# Tuning an antibody against a DUF722 domain-containing protein

The target, a DUF722 domain-containing protein: MADRIDSILRDYFSGRLELKIKQREYEIRNDRGPTDENIGGGKALNKHNRPVEDMRIRIDEDGYYKKLMKQKEDIERWIATFEPEKQKVVRYYYASKAVTWTKVAQQFHISESTAKSWRVEIKHILATVL

The starting antibody Fv: VH: QVQLQESGPGLVKPSETLSLTCTVSGFSVSDYFLHWVRQAPGKGLEWLGVIRKDGRTDYNTPFTSRLTISVDTSKNQFSLKLSSVTAADTAVYYCARSSSLRFDHWGQGTLVTVSS VL: EIVLTQSPDFQSVTPKEKVTITCRASQSGSAFLHWYQQKPDQSPKLLIKHASMLHSGIPSRFSGSGSGTDFTLTINSLEAEDAATYYCQQLGLSTSTFGQGTKLEIK

A model of the two together, with the target as the first chain:
């Protein structure tokens, strides 16, 4: 079983976290809040509100959406502190479960043991702050 | 091979601006967090500030009004300007980079003396 | 603002003895604690990163421990070459501070 940090990295680099964010945004857009009429006058036949501004506010204040965005922002903030070559290796490895350490070693011209040690270091750091 | 090298005047007059440049090799200034640290003679290490990959800076509180850290990506350099210096600013100044929230390389340091 | 207080400020020690240096942070946060060795006229040298991880090339007699606000550097069997000043550092995304230093001398 992958540990908590492996799951976090997998969700982020596989694109699954981004899909969760987009799915929640879609759910909020299709589960509309109270109608906010634009009382601006004679063209009220369509009962306009200001859905773009109001919808953005509703999405940004949603508790689950905020949680997903915080997860994404925290991961990105800490990943950005790592050496560029280590970021590339972790991104490549966690993009798909089909990626083996042999593929990592070939892609980046490093030993498997070096790649695994970088993963250990990154997981140690992230376990401390996530 | 990663190297950082401080350069600038070794003597600065009181009330003037101390200006140092860190020239780096083996990496791009845009790929790392870049720091200045100083050490007054016989004293401990004092962190001055950081410039991040995105160009944002954060300065140690006593220096917020006097310190500017900037980067020149075309020359692969970053710099420090400390205005209105006094004898208390006499120190060895180090540039450093950080990755994985640790300093992994330091410059050799350059002594700056503030004296009339 | 985080203040790091090291203890002791100074210690004279006998070779082969165990030495312990402590670093106390005034508060905890999303920051990492590191230990450095500095010899006269040299840049600081990283010993322990992220509280407890031995840096590459550093002898195994050095170790670090602690979390939160209380951290310890240990030298299990002091060598003469270990006479130096030791600093703890916290480093976060937007700030850093150093402890005041601990000077070790050999008796």
């Amino acid at each position: 079983m992958a540990d908590r940090i492996d799951s976090i990295l997998r969700d982020y680099f596989s694109g699954r976290l981004e899909l969760k964010i987009k799915q929640r945004e879609y759910e909020i857009r299709n589960d509309r809040g109270p109608t906010d009429e634009n009382i601006g006058g004679g063209k009220a036949l369509n009962k306009h509100n200001r859905p773009v501004e109001d919808m953005r506010i509703r999405i940004d204040e949603d508790g689950y959406y905020k949680k997903l965005m915080k997860q994404k922002e925290d991961i990105e903030r800490w990943i950005a502190t790592f050496e560029p070559e280590k970021q590339k290796v972790v991104r490549y490895y966690y993009a798909s479960k089909a990626v083996t350490w042999t593929k990592v070693a070939q892609q980046f011209h490093i030993s498997e043991s070096t790649a695994k040690s970088w993963r250990v270091e990154i997981k140690h750091i992230l376990a401390t702050v996530l | 091979q990663v190297q950082l090298q401080e350069s600038g005047p070794g003597l600065v007059k009181p009330s003037e601006t101390l200006s140092l440049t860190c020239t780096v090799s083996g990496f791009s200034v845009s790929d790392y967090f870049l720091h200045w640290v100083r050490q007054a003679p016989g004293k401990g290490l004092e962190w001055l500030g950081v410039i991040r990959k995105d160009g944002r800076t954060d300065y140690n509180t006593p220096f917020t009004s006097r310190l500017t850290i900037s980067v020149d990506t075309s020359k692969n350099q970053f710099s420090l300007k400390l205005s209105s210096v006094t004898a208390a600013d006499t120190a060895v100044y180090y540039c450093a980079r950080s990755s994985s929230l640790r300093f992994d390389h330091w410059g050799q340091g350059t002594l700056v003396t503030v004296s009339s | 603002e985080i203040v790091l207080t090291q203890s002791p400020d100074f210690q004279s020690v006998t070779p082969k003895e165990k030495v312990t240096i402590t670093c106390r942070a005034s508060q905890s946060g999303s920051a990492f604690l590191h230990w450095y060795q500095q010899k006269p006229d040299q840049s600081p040298k990283l010993l322990i990163k992220h509280a407890s991880m031995l840096h590459s090339g550093i002898p195994s007699r050095f170790s670090g421990s602690g979390s939160g606000t209380d951290f310890t550097l240990t030298i299990n069997s002091l060598e003469a070459e270990d006479a130096a000043t030791y600093y703890c550092q916290q480093l976060g995304l937007s700030t850093s501070t150093f402890g005041q230093g601990t000077k070790l001398e050999i008796k």

The site is mostly helical. One stretch of the target runs from R77 to K86, with F82 and E83 in a loop, and another presents E121, H124, I125, T128 and V129.

Antibody residues are marked HC (heavy chain) or LC (light chain), and unmarked residues belong to the target. Numbering is sequential along each chain. All structures and binding changes here are computed rather than measured. Each round starts from the baseline, the best design so far.

## Round 1: HC L101V

Should HC L101V be considered a downgrade from the baseline?

Result: Yes, a large predicted downgrade. In CDR-H3, HC L101 rests against W78 and T81, but the valine variant cannot be placed reliably on the target. Valine is also hydrophobic, yet may be too short to reach this patch. Leucine stays.

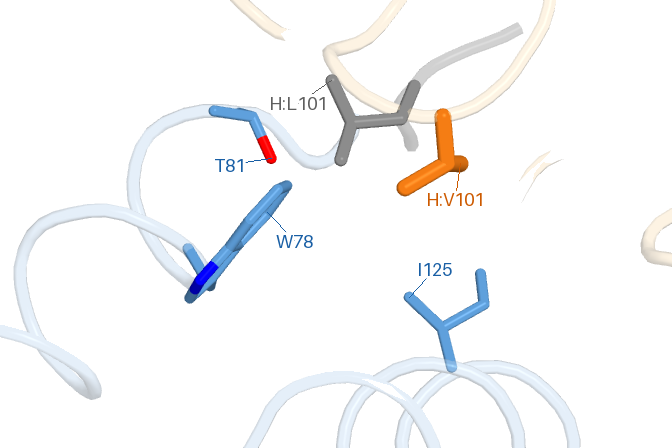
HC L101V beside W78, T81 and I125, with the old side chain gray, the new one orange and target residues blue. These views use one predicted model apiece and draw its polar contacts as dashes; only those that persist from model to model count as bonds in the text.

## Round 2: HC S100E/R102Y

Is binding enhanced by HC S100E/R102Y?

Result: No, predicted binding is diminished. In CDR-H3, HC S100 hydrogen-bonds to E83 and, backbone to backbone, to T81, while HC R102 forms salt bridges with E83 and E121. The variant's contacts are uncertain, but adding a negative charge and removing a positive one plausibly suits these glutamates poorly. Neither substitution is kept.

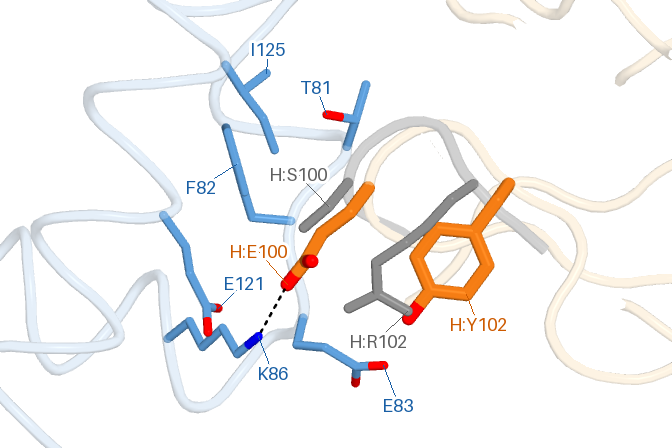
HC S100E/R102Y with T81, E83, K86 and E121.

## Round 3: LC F32L/L93Q

Would LC F32L/L93Q compromise the antibody's hold?

Result: Unlikely; the modelled hold stays about the same. In CDR-L1, LC L32 meets I125, T128 and V129, as phenylalanine does. In CDR-L3, LC Q93 preserves leucine's packing against R77 and W78 and adds hydrogen bonds to R77. LC S30 also bonds to the V129 backbone. These additions bring no clear gain, so the baseline stands.

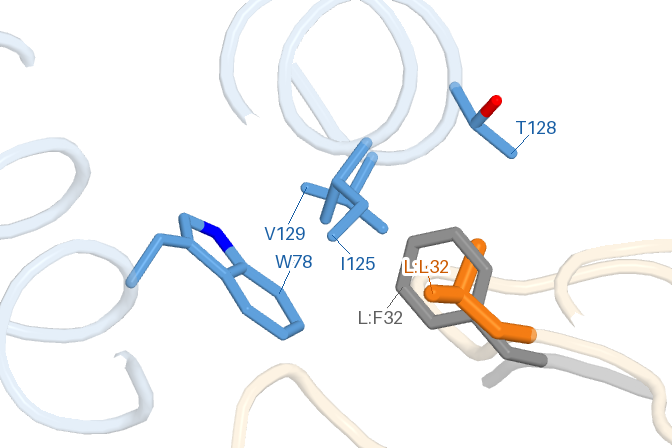
LC F32L with W78, I125, T128 and V129.

## Round 4: HC K53N

Does HC K53N amount to a downgrade?

Result: No, a predicted upgrade. The CDR-H2 lysine hydrogen-bonds to the A80 backbone, whereas asparagine only grazes A80. However, HC F33 now reaches A80, and LC S30 reaches V129. The shorter, neutral side chain may let the antibody settle closer. This variant becomes the baseline.

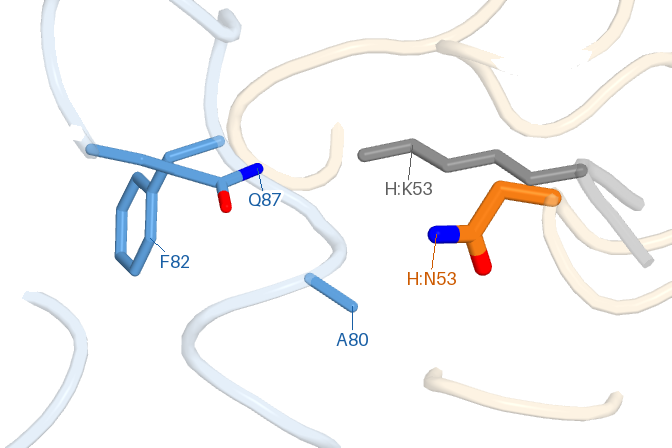
HC K53N with A80, F82 and Q87.

## Round 5: HC L101D/LC L93R

Does HC L101D/LC L93R enhance binding?

Result: No, computed binding is greatly diminished. Both leucines lie against W78, with HC L101 also meeting T81 and LC L93 meeting R77. No dependable arrangement emerges for the variant. Burying charges around tryptophan is probably costly, and the new arginine may repel R77. Both leucines remain.

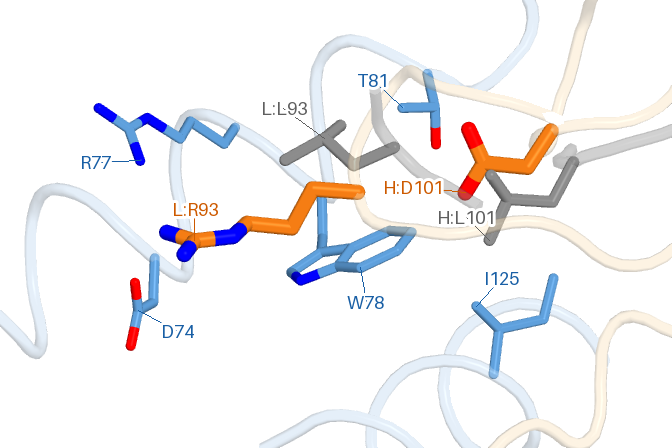
HC L101D/LC L93R with D74, R77, W78 and T81.

## Round 6: HC D31E/LC S94N

Would HC D31E/LC S94N loosen the hold on the target?

Result: Unlikely; the hold is predicted to tighten. In CDR-H1, the longer HC E31 leans on P84 just as aspartate does. In CDR-L3, neither LC S94 nor LC N94 makes lasting contact with the target. The contacts do not explain the gain, and both substitutions enter the baseline.

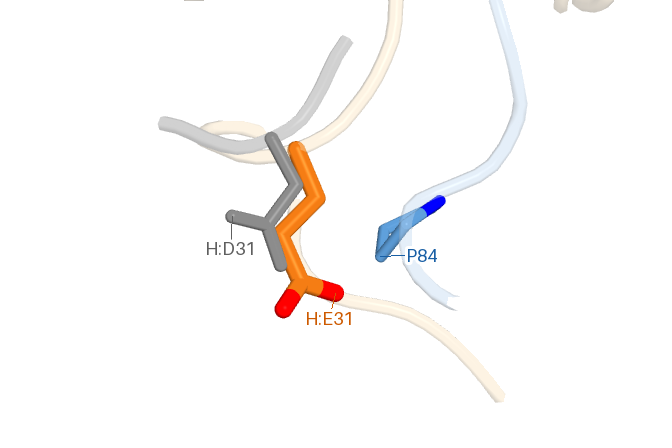
HC D31E beside P84.

## Round 7: HC L101F/LC F32L

Should we regard HC L101F/LC F32L as a downgrade?

Result: Yes, a predicted downgrade. HC F101 retains leucine's contacts with W78 and T81 and extends to I125 and V129, while LC L32 keeps the same partners as phenylalanine. Since LC F32L is tolerated in round 3, crowding by the new heavy-chain ring is a plausible cause, though it is not tested alone. The pair is dropped.

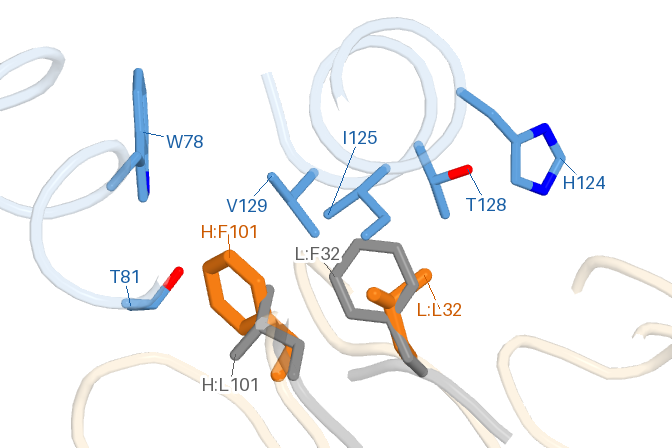
HC L101F/LC F32L with W78, T81, I125, T128 and V129.

## Round 8: HC S100T/L101G

Is binding enhanced by HC S100T/L101G?

Result: No, predicted binding falls sharply. In the current baseline, HC S100 hydrogen-bonds to E83 and K86. Threonine loses those bonds, keeps the T81 backbone bond and F82 contact, and reaches I125. Glycine, lacking a side chain, gives up leucine's packing against W78 and T81. LC F32 picks up W78, apparently without making up for these losses. The baseline is unchanged.

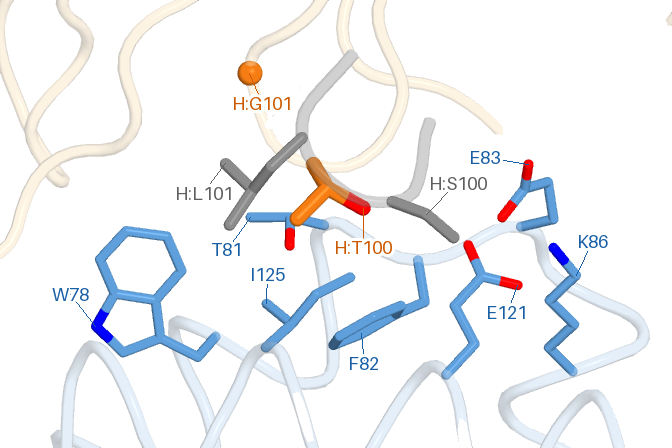
HC S100T/L101G with W78, T81, F82, E83, K86 and I125.

## Round 9: LC H50I/M53L

Is LC H50I/M53L likely to compromise the hold?

Result: Yes, the modelled hold weakens. In CDR-L2, LC H50 sits against E121 and I125, whereas isoleucine meets H124 and I125. Neither LC M53 nor LC L53 engages the target steadily here. Histidine may suit this partly polar surface better, although the two effects cannot be separated. Neither substitution carries forward.

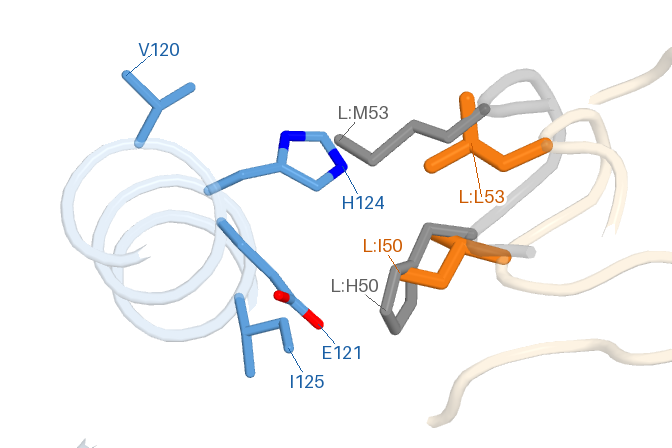
LC H50I/M53L with E121, H124 and I125.

## Round 10: HC F33W

Is HC F33W a downgrade from the baseline?

Result: Yes, a computed downgrade. In CDR-H1, HC F33 covers A80 and T81, but tryptophan retains only T81. Its larger ring system may fit less snugly against these small residues. Phenylalanine stays.

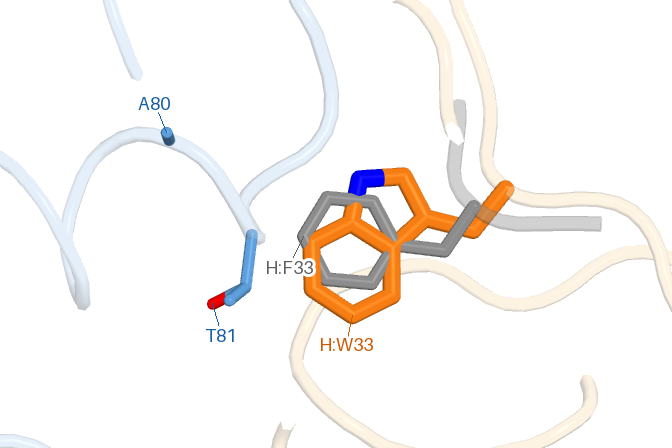
HC F33W with A80 and T81.

## Round 11: HC Y32W

Does HC Y32W enhance binding?

Result: No, binding is expected to diminish. Both aromatic side chains at this CDR-H1 position rest on E83 and P84. The variant even loses a potentially repulsive approach between HC D104 and E83, so the contacts leave the decline unexplained. Tyrosine is retained.

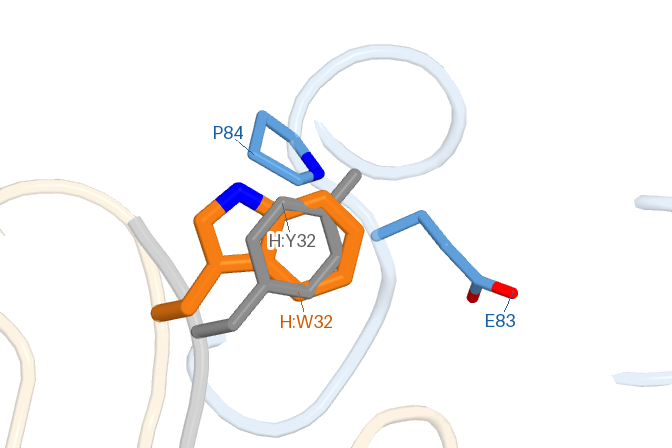
HC Y32W with E83 and P84.

## Round 12: LC F32Q/L93V

Would LC F32Q/L93V compromise the antibody's grip?

Result: Yes, the predicted grip is far weaker. LC F32 covers I125, T128 and V129, and LC L93 lies along R77 and W78. The variant's placement is uncertain. Glutamine may be too polar for the first patch, or valine too short for the second. Both are discarded.

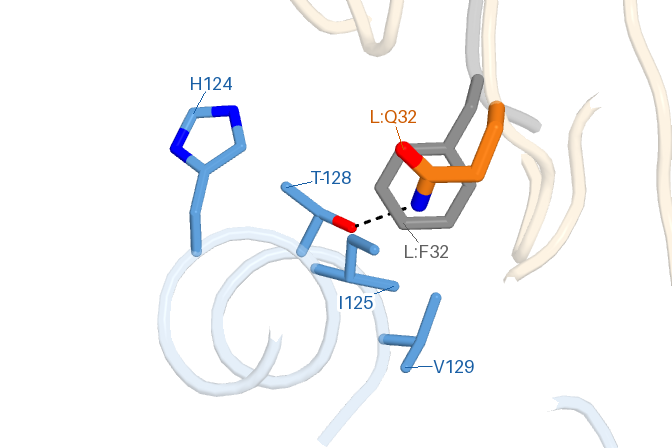
LC F32Q with H124, I125, T128 and V129.

## Round 13: HC S100K/LC K49Q

Should HC S100K/LC K49Q count as a downgrade?

Result: No, it is predicted to be essentially a lateral move. HC K100 keeps the T81 backbone bond and F82 contact, reaches I125, and trades serine's side-chain hydrogen bonds for salt bridges with E83 and E121. It also sits near the positive K86.

Meanwhile, the framework substitution LC K49Q removes a bridge to E121, and HC R102 loses its bridge to E83. Like-charge approaches of HC R102 to K86 and HC D104 to E83 also disappear. Gains and losses seem to cancel, and the baseline stands.

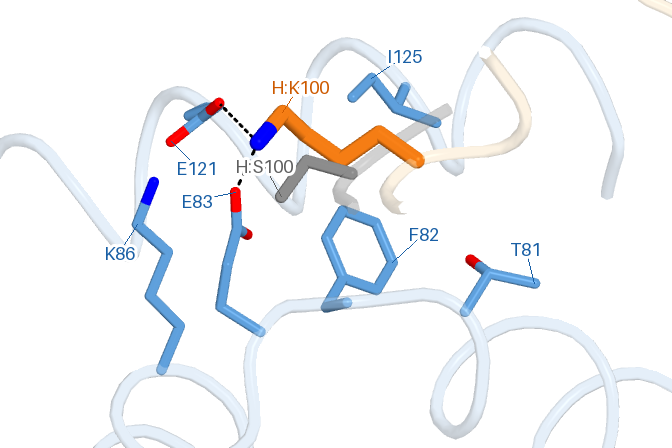
HC S100K with T81, E83, K86 and E121.

## Round 14: HC S100T/LC L93G

Is binding enhanced by HC S100T/LC L93G?

Result: No, modelled binding is greatly diminished. HC S100 bonds to T81, E83 and K86, while LC L93 meets R77 and W78. The variant yields no trustworthy structure. Glycine presumably forfeits leucine's packing, and threonine may disturb the hydrogen bonds, as in round 8. Neither is kept.

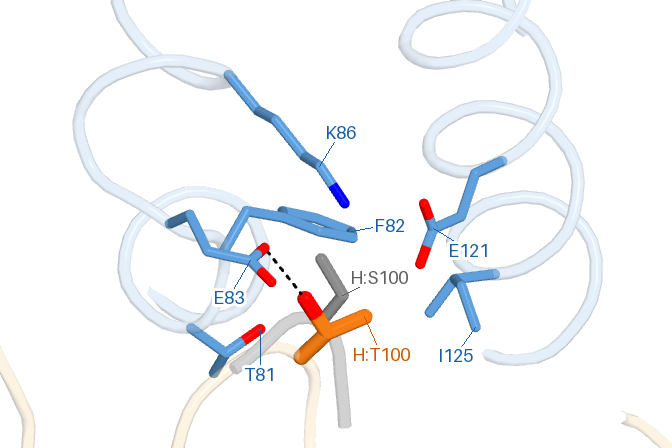
HC S100T with T81, F82, E83 and K86.

## Round 15: HC F33W/S100K

Would HC F33W/S100K weaken the hold?

Result: Yes, a much weaker hold is predicted. HC F33 and HC S100 both engage T81, through packing and a backbone bond respectively, but how their replacements sit is unclear. Tryptophan alone is unfavorable in round 10, and enlarging both side chains may crowd this spot further. The pair is set aside.

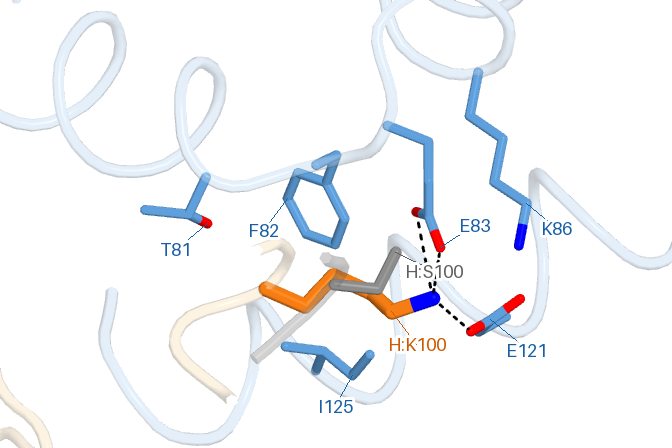
HC S100K with T81, F82, E83 and E121.

## Round 16: HC E31D/LC F32L

Should HC E31D/LC F32L be considered a downgrade?

Result: No, a predicted upgrade. HC D31 restores the starting residue and maintains the P84 contact. LC L32 keeps I125 and T128 but releases V129, while new hydrogen bonds join LC S30 to the V129 backbone and LC H50 to T128. The smaller leucine may give its neighbors room to approach, but neither substitution can be credited alone, especially given rounds 3 and 7. Both enter the baseline.

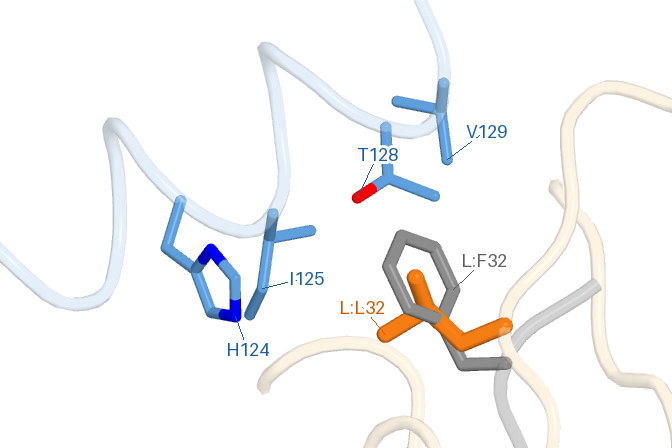
LC F32L with H124, I125, T128 and V129.

## The final design

The best design carries HC K53N and LC F32L/S94N, and is predicted to bind far better than the starting antibody.

Its sequence: VH: QVQLQESGPGLVKPSETLSLTCTVSGFSVSDYFLHWVRQAPGKGLEWLGVIRNDGRTDYNTPFTSRLTISVDTSKNQFSLKLSSVTAADTAVYYCARSSSLRFDHWGQGTLVTVSS VL: EIVLTQSPDFQSVTPKEKVTITCRASQSGSALLHWYQQKPDQSPKLLIKHASMLHSGIPSRFSGSGSGTDFTLTINSLEAEDAATYYCQQLGLNTSTFGQGTKLEIK

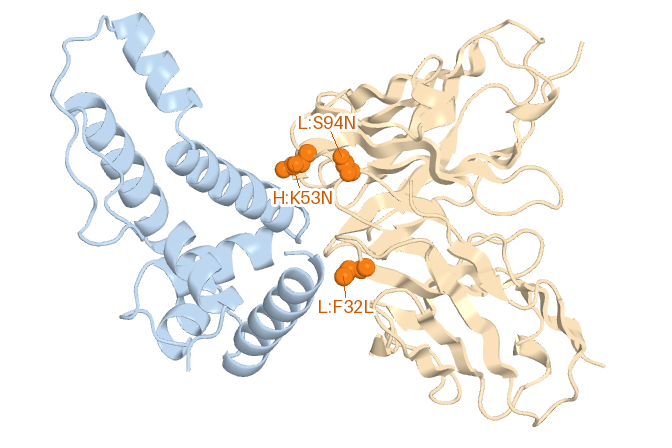
The final complex, with the target pale blue, the antibody pale orange and side chains that differ from the start as orange spheres.

## What this target wants

The predictions favor medium-sized hydrophobic side chains around W78, above all leucine at HC 101. LC 93 appears to need similar reach, supplied by leucine or perhaps glutamine. Against I125 and T128, the favored designs have leucine or phenylalanine at LC 32, with histidine nearby at LC 50.

Around E83 and E121, they favor hydrogen-bond donors and positive charge, provided by HC S99, HC S100 and HC R102, with the HC S100 backbone bonded to T81. HC Y32 and HC F33 supply aromatic packing between A80 and P84, and asparagine is preferred to lysine at HC 53.

The predictions argue against valine at HC 101 and tryptophan at HC 32 or HC 33. Less directly, paired substitutions warn against charges or glycine facing W78, a ring at HC 101, threonine at HC 100, glutamine at LC 32, and a more negative CDR-H3.